Researcher: The target is an LPD11 domain-containing protein from Bacteroidales, possibly just one domain of it, and the binder is a nanobody.

Target sequence: MTTEEVLQRDLQFRNMLLGRLQADCEYYLGYGNRNTLRLWAGSEAEQIEFMMKLYESFNDDEKPMWITVEKIKEYSKAMGVTNE

Starting nanobody: EVQLVESGGGVVQPGGSLRLSCAASGFTNNKGAMYWYRQAAGIERELIASITDLGLRAYVDSVKGRFTISRDNSENTMYLQMNSLRAEDTGLYYCARKELTVDIGGGLRAIHRDYWGQGTLVTVSS

Modelled complex:
């Protein structure tokens, strides 16, 4: 299944995957000692990009209450991901 | 036929600059993250820079502020600008494209299909 196809899945599926992506970011920044092999996507930049795409895939009334775009941007900065 | 071809390597003095290129051909689309790896003698291949299809970038600490990754999607080409080169930057530099898919039958794990170039040699010596 492509990442684009994932963005079209049901709410439960997308919530579970986003939760896993967040957990991997937390591990990377904590006990994972910034090891990219422990990130689901295998790199900081891909991890953040897919988290953003996945978060934005929810309709406004369906967005997860347990994470915000501001939190994802916080991960992006802490993980050294830049936009250009 | 899918192909990645690096160029721009060479011999340079410490403090010098080089610009590496990675030309991609035969891919059906421009989607997928692109990467620069390097390998010094006796060391495992190291990821040093990455860029996504939307332009998000990341670097290993040892090259931050000195190296800049970029891409030109109209030319299907990725670049690595290397400034303030040091002896420890000597090595074989590879470009890679990694295509990410999800294995929904395997616990939602990521599956990467990797494509690699043959590498271009960078030697930093006085």
């Amino acid at each position: 299944m492509t990442t684009e196809e994932v963005l079209q899945r049901d709410l439960q599926f997308r919530n579970m995957l986003l939760g896993r992506l967040q957990a991997d970011c937390e591990y990377y920044l904590g006990y994972g000692n910034r090891n990219t092999l422990r990130l689901w996507a295998g790199s900081e930049a891909e991890q953040i990009e897919f988290m953003m795409k996945l978060y934005e895939s929810f309709n406004d009334d369906e967005k997860p209450m347990w994470i915000t775009v501001e939190k994802i941007k916080e991960y992006s900065k802490a993980m050294g991901v830049t936009n250009e | 036929e899918v192909q990645l071809v690096e160029s721009g390597g060479g011999v340079v003095q410490p403090g010098g600059s080089l610009r590496l290129s990675c030309a991609a051909s035969g891919f059906t689309n421009n989607k997928g993250a692109m990467y620069w790896y390097r390998q010094a003698a006796g060391i495992e291949r190291e990821l040093i820079a990455s860029i996504t299809d939307l332009g998000l970038r990341a670097y290993v600490d040892s090259v931050k502020g000195r190296f800049t990754i970029s891409r030109d999607n109209s030319e299907n080409t990725m670049y690595l600008q290397m400034n303030s080169l040091r002896a420890e930057d000597t090595g074989l530099y590879y470009c890679a494209r990694k295509e990410l898919t999800v294995d929904i039958g395997g616990g939602l794990r990521a599956i990467h299909r990797d494509y690699w170039g043959q590498g271009t040699l960078v030697t930093v010596s006085s």

Where do they meet?

Modeller: The site spans the target's N-terminal region, a helical patch around F13, the loop carrying W40, the helix from A45 to K53, and the C-terminal tail. All structures and binding outcomes here are computational estimates, with nothing measured. Numbering runs sequentially along each chain rather than following an antibody scheme.

Researcher: The first round makes T52H, V102L, I104V and H112V in the binder. T52, in CDR2, hydrogen-bonds to target E49. In CDR3, V102 rests on target V6 and W40, I104 on M1 and F13, and H112 on A41. What happens?

Modeller: The variant is predicted to bind much more weakly, so the starting design remains the current lead. No reliable pose emerges, and the four substitutions cannot be judged separately.

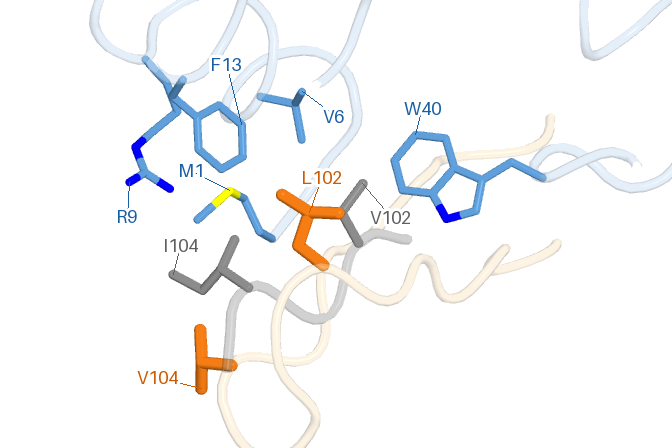
V102L and I104V near target V6, F13 and W40, with old side chains gray, new ones orange and target residues blue. Here and below, any dashes link polar atoms that lie close in one sampled model; the text goes by what most predictions agree on, which may be fewer bonds.

Researcher: What about Y35F, D53S, G107E and L108R? Y35 hydrogen-bonds to target S43 and E46, D53 pairs with target K53, G107's backbone bonds to target R20, and L108 covers target F13 and L17.

Modeller: Predicted binding is about the same, and the current lead stays. All four new residues only graze the target, so the contacts don't explain why binding holds up in the model.

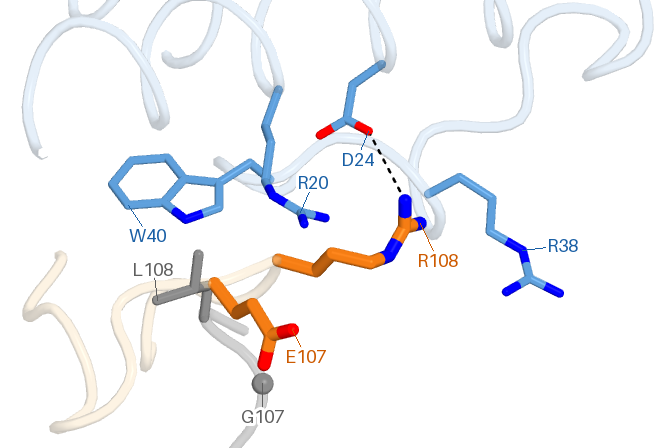
L108R and G107E near target R20 and W40, with the old binder laid onto the new pose.

Researcher: And T52N alone? The threonine sits against target A45, E46 and E49, hydrogen-bonding to the last.

Modeller: That design is predicted to bind far more weakly and is dropped. It has no dependable pose. Asparagine can also form hydrogen bonds, so I infer that threonine's compact shape or the placement of its hydroxyl matters against this helix.

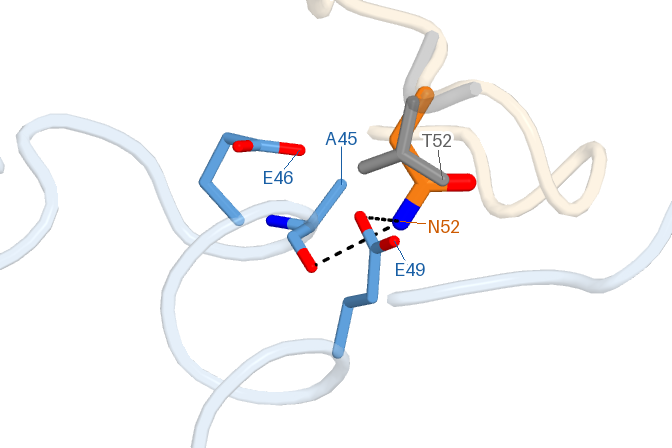
T52N beside target A45, E46 and E49.

Researcher: Next is L108V. The leucine contacts target F13 and L17, and its backbone bonds to target W40.

Modeller: This one is predicted to bind more tightly and becomes the current lead. Valine keeps the F13 contact and the backbone bond. Elsewhere, binder H112 gains a hydrogen bond to target E46, while binder L100 leaves target W40. The smaller side chain may let CDR3 settle differently.

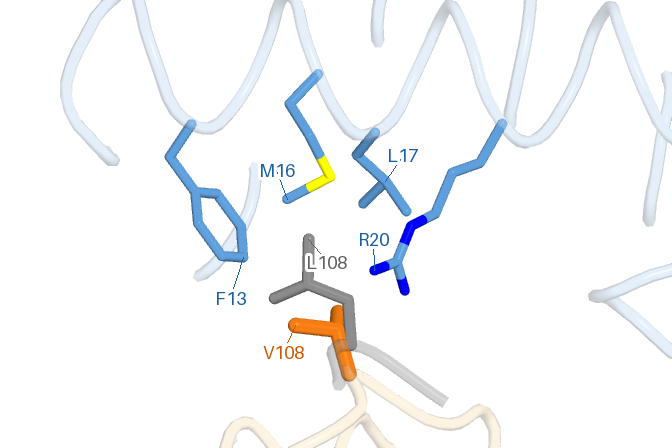
L108V near target F13, M16, L17 and R20.

Researcher: How do T52V, L54N, G107A and A110I fare? T52 bonds to target E49, L54 lies against target E49 and K53, G107's backbone bonds to target R20, and A110 meets target W40.

Modeller: The nanobody is expected to bind much more weakly, so none is kept. V52 touches the same residues as threonine but lacks its hydrogen bond, N54 loses leucine's packing, and A107 has no stable contact. The missing hydroxyl is a plausible cause, though this round doesn't isolate it.

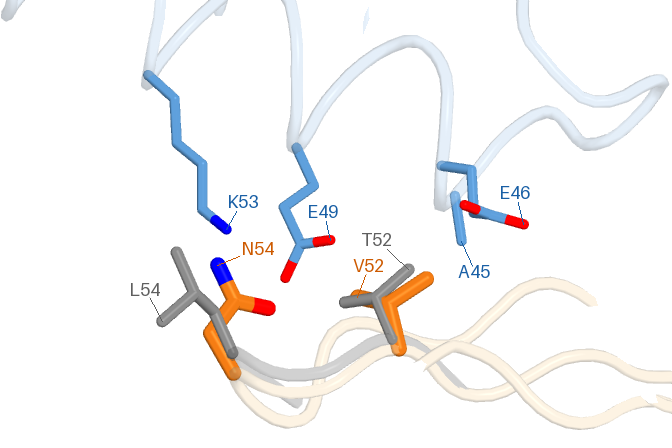
T52V and L54N along target A45, E46, E49 and K53.

Researcher: Now take L54D, A58Y, T101S and V108L. L54 rests on target E49 and K53, and V108 on target F13, while A58 and T101 only skim the surface.

Modeller: Modelled binding is essentially unchanged, and the current lead stands. D54 forms a salt bridge with target K53 but sits near the like-charged E49. Y58 hydrogen-bonds to target E44, and L108 adds target M16 and L17. Binder H112 loses two hydrogen bonds, so gains and losses may cancel.

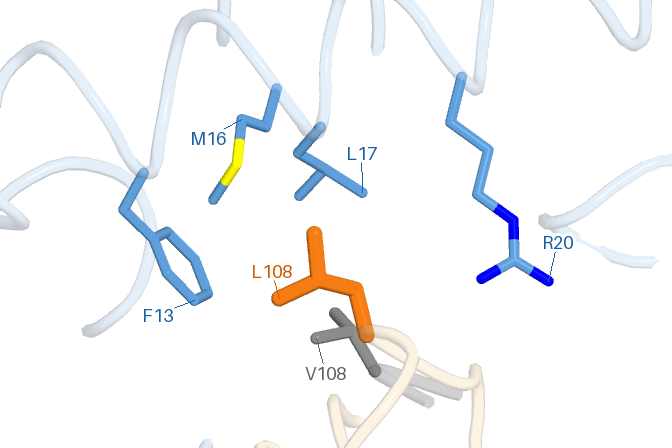
V108L near target F13, M16, L17 and R20.

Researcher: What of D53S with V108I? D53 pairs with target K53 and lies close to target E49. V108 touches target F13.

Modeller: The variant is predicted to bind about as tightly and isn't adopted. Isoleucine still reaches F13. Serine gives up the salt bridge and a backbone bond, but relief from repulsion by E49 perhaps compensates.

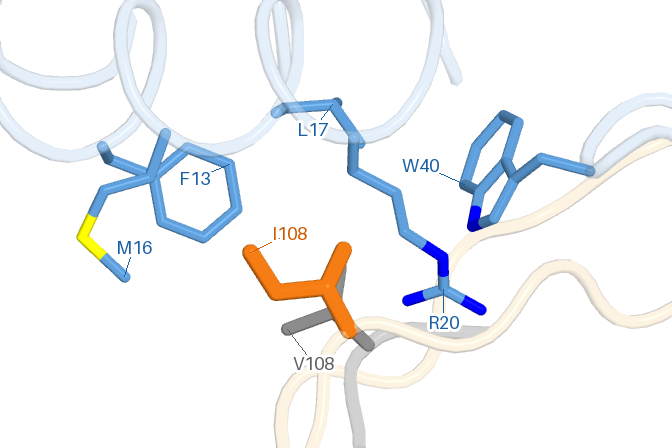
V108I near target F13, R20 and W40.

Researcher: Then comes L56I. This CDR2 leucine lies between the target's helix and tail, contacting I48, E49, V81 and N83.

Modeller: With isoleucine, the nanobody is predicted to bind far more weakly, so leucine stays. The new side chain gains target A45 and loses N83, a small shift for so large an effect. Branching next to the backbone may fit this space poorly.

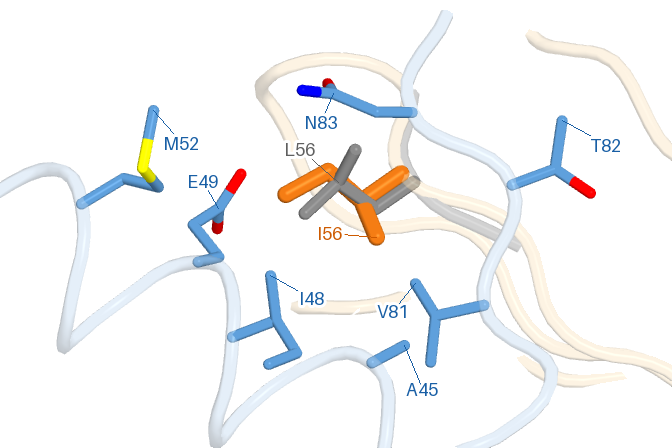
L56I among target A45, I48, E49, V81 and N83.

Researcher: And R57K with D114F? R57 bonds backbone to backbone with target T82 and also contacts E84. D114 has no consistent target partner.

Modeller: The pair yields a design predicted to bind more tightly, which becomes the current lead. K57 keeps arginine's contacts, and F114 stays off the target. Binder K98 gains a salt bridge to target E46 and a bond to the A41 backbone, although binder Y35 loses target S43. The benefit may be indirect, and neither substitution can take sole credit.

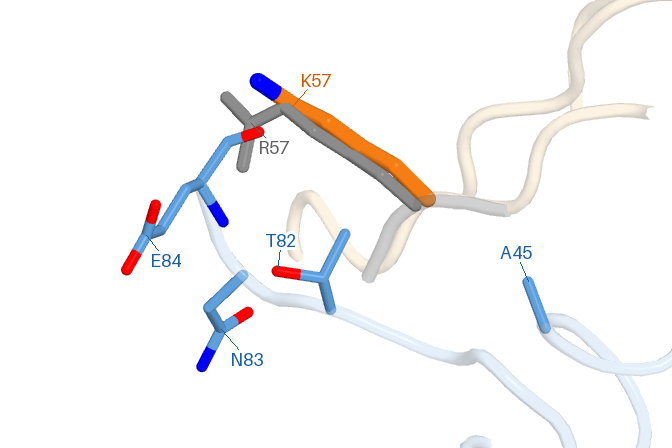
R57K beside target T82, N83 and E84.

Researcher: The next round combines L100Y and V108I. L100 sits on target W40 and A41, and V108 on target F13 and M16.

Modeller: It is predicted to bind more weakly and is set aside. I108 preserves valine's contacts, whereas Y100 trades target A41 for T3, and two CDR2 contacts with the helix disappear. The bulky tyrosine seems the likelier cause, though it isn't tested alone.

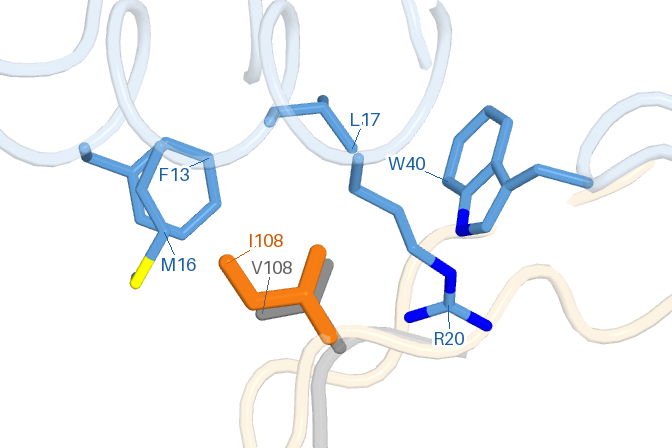
V108I beside target F13, M16, R20 and W40.

Researcher: What follows from L56Q and R109V? L56 contacts target I48, E49 and V81, while R109 just brushes target W40.

Modeller: The model has this variant binding much more weakly, leaving the current lead in place. Q56 reaches target A45 and N83 but loses I48, and V109 remains marginal. A polar amide probably suits the hydrophobic surface of I48 and V81 poorly, though R109V could contribute.

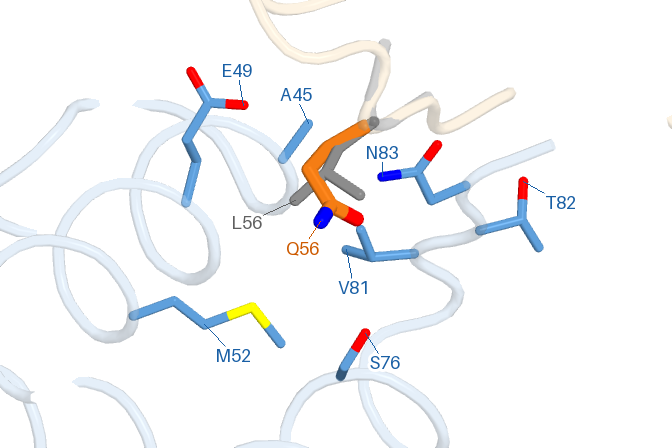
L56Q among target A45, E49, V81 and N83.

Researcher: Consider G32A, G55K, L56Y and G105S. L56 again meets target I48, E49 and V81. G55 skims the helix and tail, and G32 and G105 make no lasting contact.

Modeller: This design is predicted to bind more tightly, and all four pass into the current lead. Y56 keeps leucine's partners and adds target N83, while binder Y35 regains target S43. K55 only grazes the target, and A32 and S105 stay clear. The ring may fill the space between helix and tail better, but replacing three glycines could also stiffen the loops.

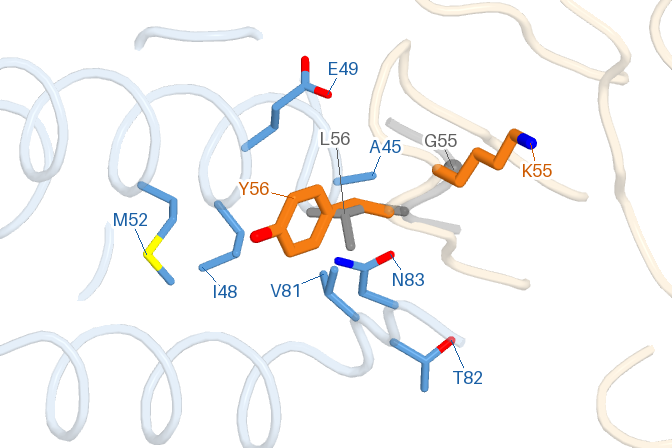
L56Y and G55K near target I48, E49, V81 and N83.

Researcher: How about Y56F and K57R? Y56 touches target I48, E49, V81 and N83, and K57's backbone bonds to target T82.

Modeller: Predicted binding hardly moves, so the current lead is retained. Both new residues keep those contacts. That suggests the tyrosine hydroxyl is dispensable, and that either basic residue serves at 57, where the bond comes from the backbone.

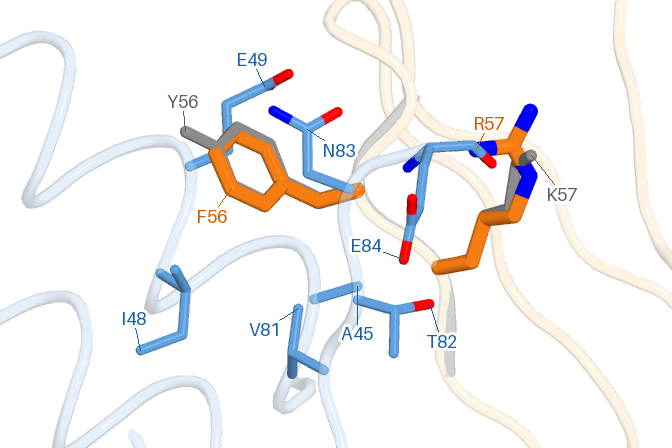
Y56F and K57R near target I48, E49, V81, T82 and N83.

Researcher: Next are T52K, K98D, I104Y and R109Y. T52 bonds to target E49, K98 pairs with target E46, I104 rests on target M1 and F13, and R109 brushes target W40.

Modeller: The result is predicted to bind far more weakly and is discarded. With no trustworthy pose, I can only infer why. Lysine may be too long for position 52 despite the acidic neighbours, and aspartate at 98 would put a negative charge beside target E46.

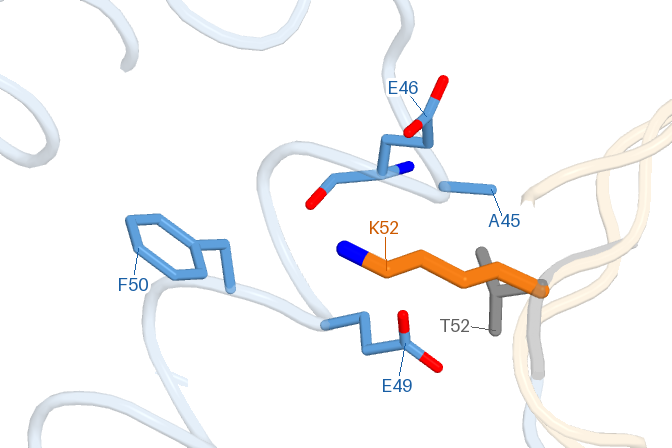
T52K near target A45, E46 and E49, with the variant laid onto the earlier design's pose.

Researcher: And V108I with I111V? V108 now contacts target F13, M16 and L17, while I111 has no regular partner on the target.

Modeller: The variant is expected to bind about as well, and the current lead carries on. I108 loses M16 but keeps F13, L17 and the backbone bond to target W40, and V111 stays out of contact. This patch seems to tolerate an extra methyl group.

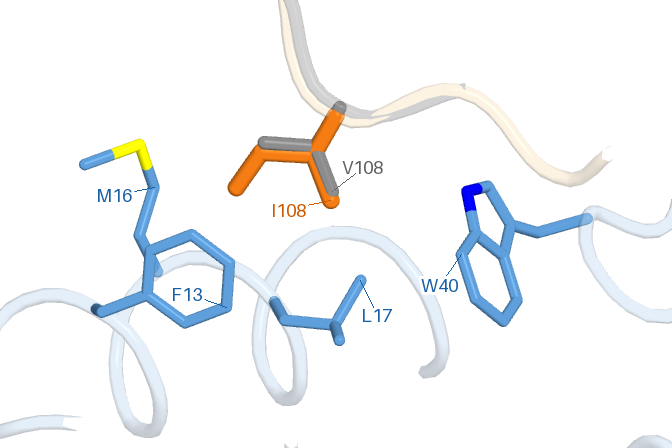
V108I against target F13, M16, L17 and W40.

Researcher: What does A58S do? The alanine lightly touches target A45, G80 and V81.

Modeller: The serine version is predicted to bind more weakly, so alanine stays. Serine adds only a glancing contact with target E44. The contacts explain little, though a partly covered hydroxyl without a bonding partner could be costly.

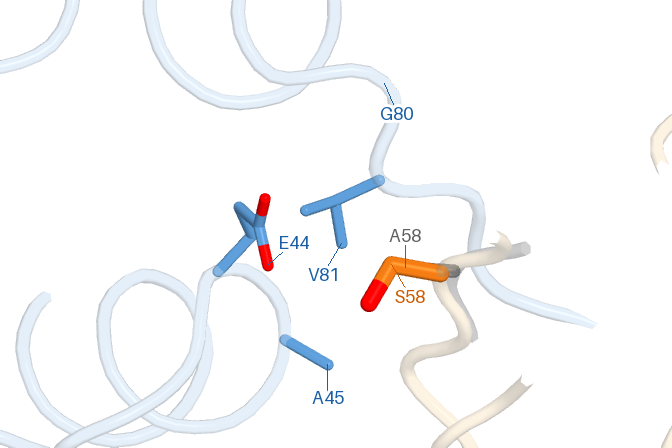
A58S near target E44, A45, G80 and V81.

Researcher: Which design is best overall?

Modeller: The current lead, carrying G32A, G55K, L56Y, R57K, G105S, L108V and D114F. It is predicted to bind much more tightly than the start, and its interface is modelled with confidence.

Final nanobody: EVQLVESGGGVVQPGGSLRLSCAASGFTNNKAAMYWYRQAAGIERELIASITDLKYKAYVDSVKGRFTISRDNSENTMYLQMNSLRAEDTGLYYCARKELTVDISGGVRAIHRFYWGQGTLVTVSS

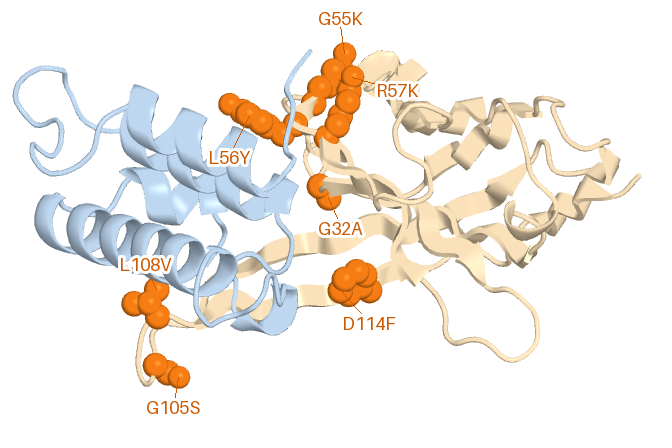
The final complex, with the target pale blue, the binder pale orange and side chains that differ from the start as orange spheres.

Researcher: So what does this target want from a binder?

Modeller: The predictions favor a CDR2 fitted closely to the target's helix and tail. That means threonine at 52, bonding to target E49, and an aromatic ring at 56, against target I48 and V81. Lysine or arginine at 57 holds the backbone bond to target T82, and alanine suits 58. Binder Y35 and K98 supply polar partners for target E46, although the Y35 hydroxyl may be optional.

In CDR3, they favor aliphatic side chains: L100, V102, I104 and A110 over the target's N-terminal region and W40 loop, and valine or isoleucine at 108 on the F13 patch.

They argue against replacing T52, since every variant without it is predicted to bind far more weakly, and against isoleucine at 56 or serine at 58. Glutamine at 56, aspartate at 98 and tyrosine at 100 also look best avoided, though each appears only alongside other substitutions.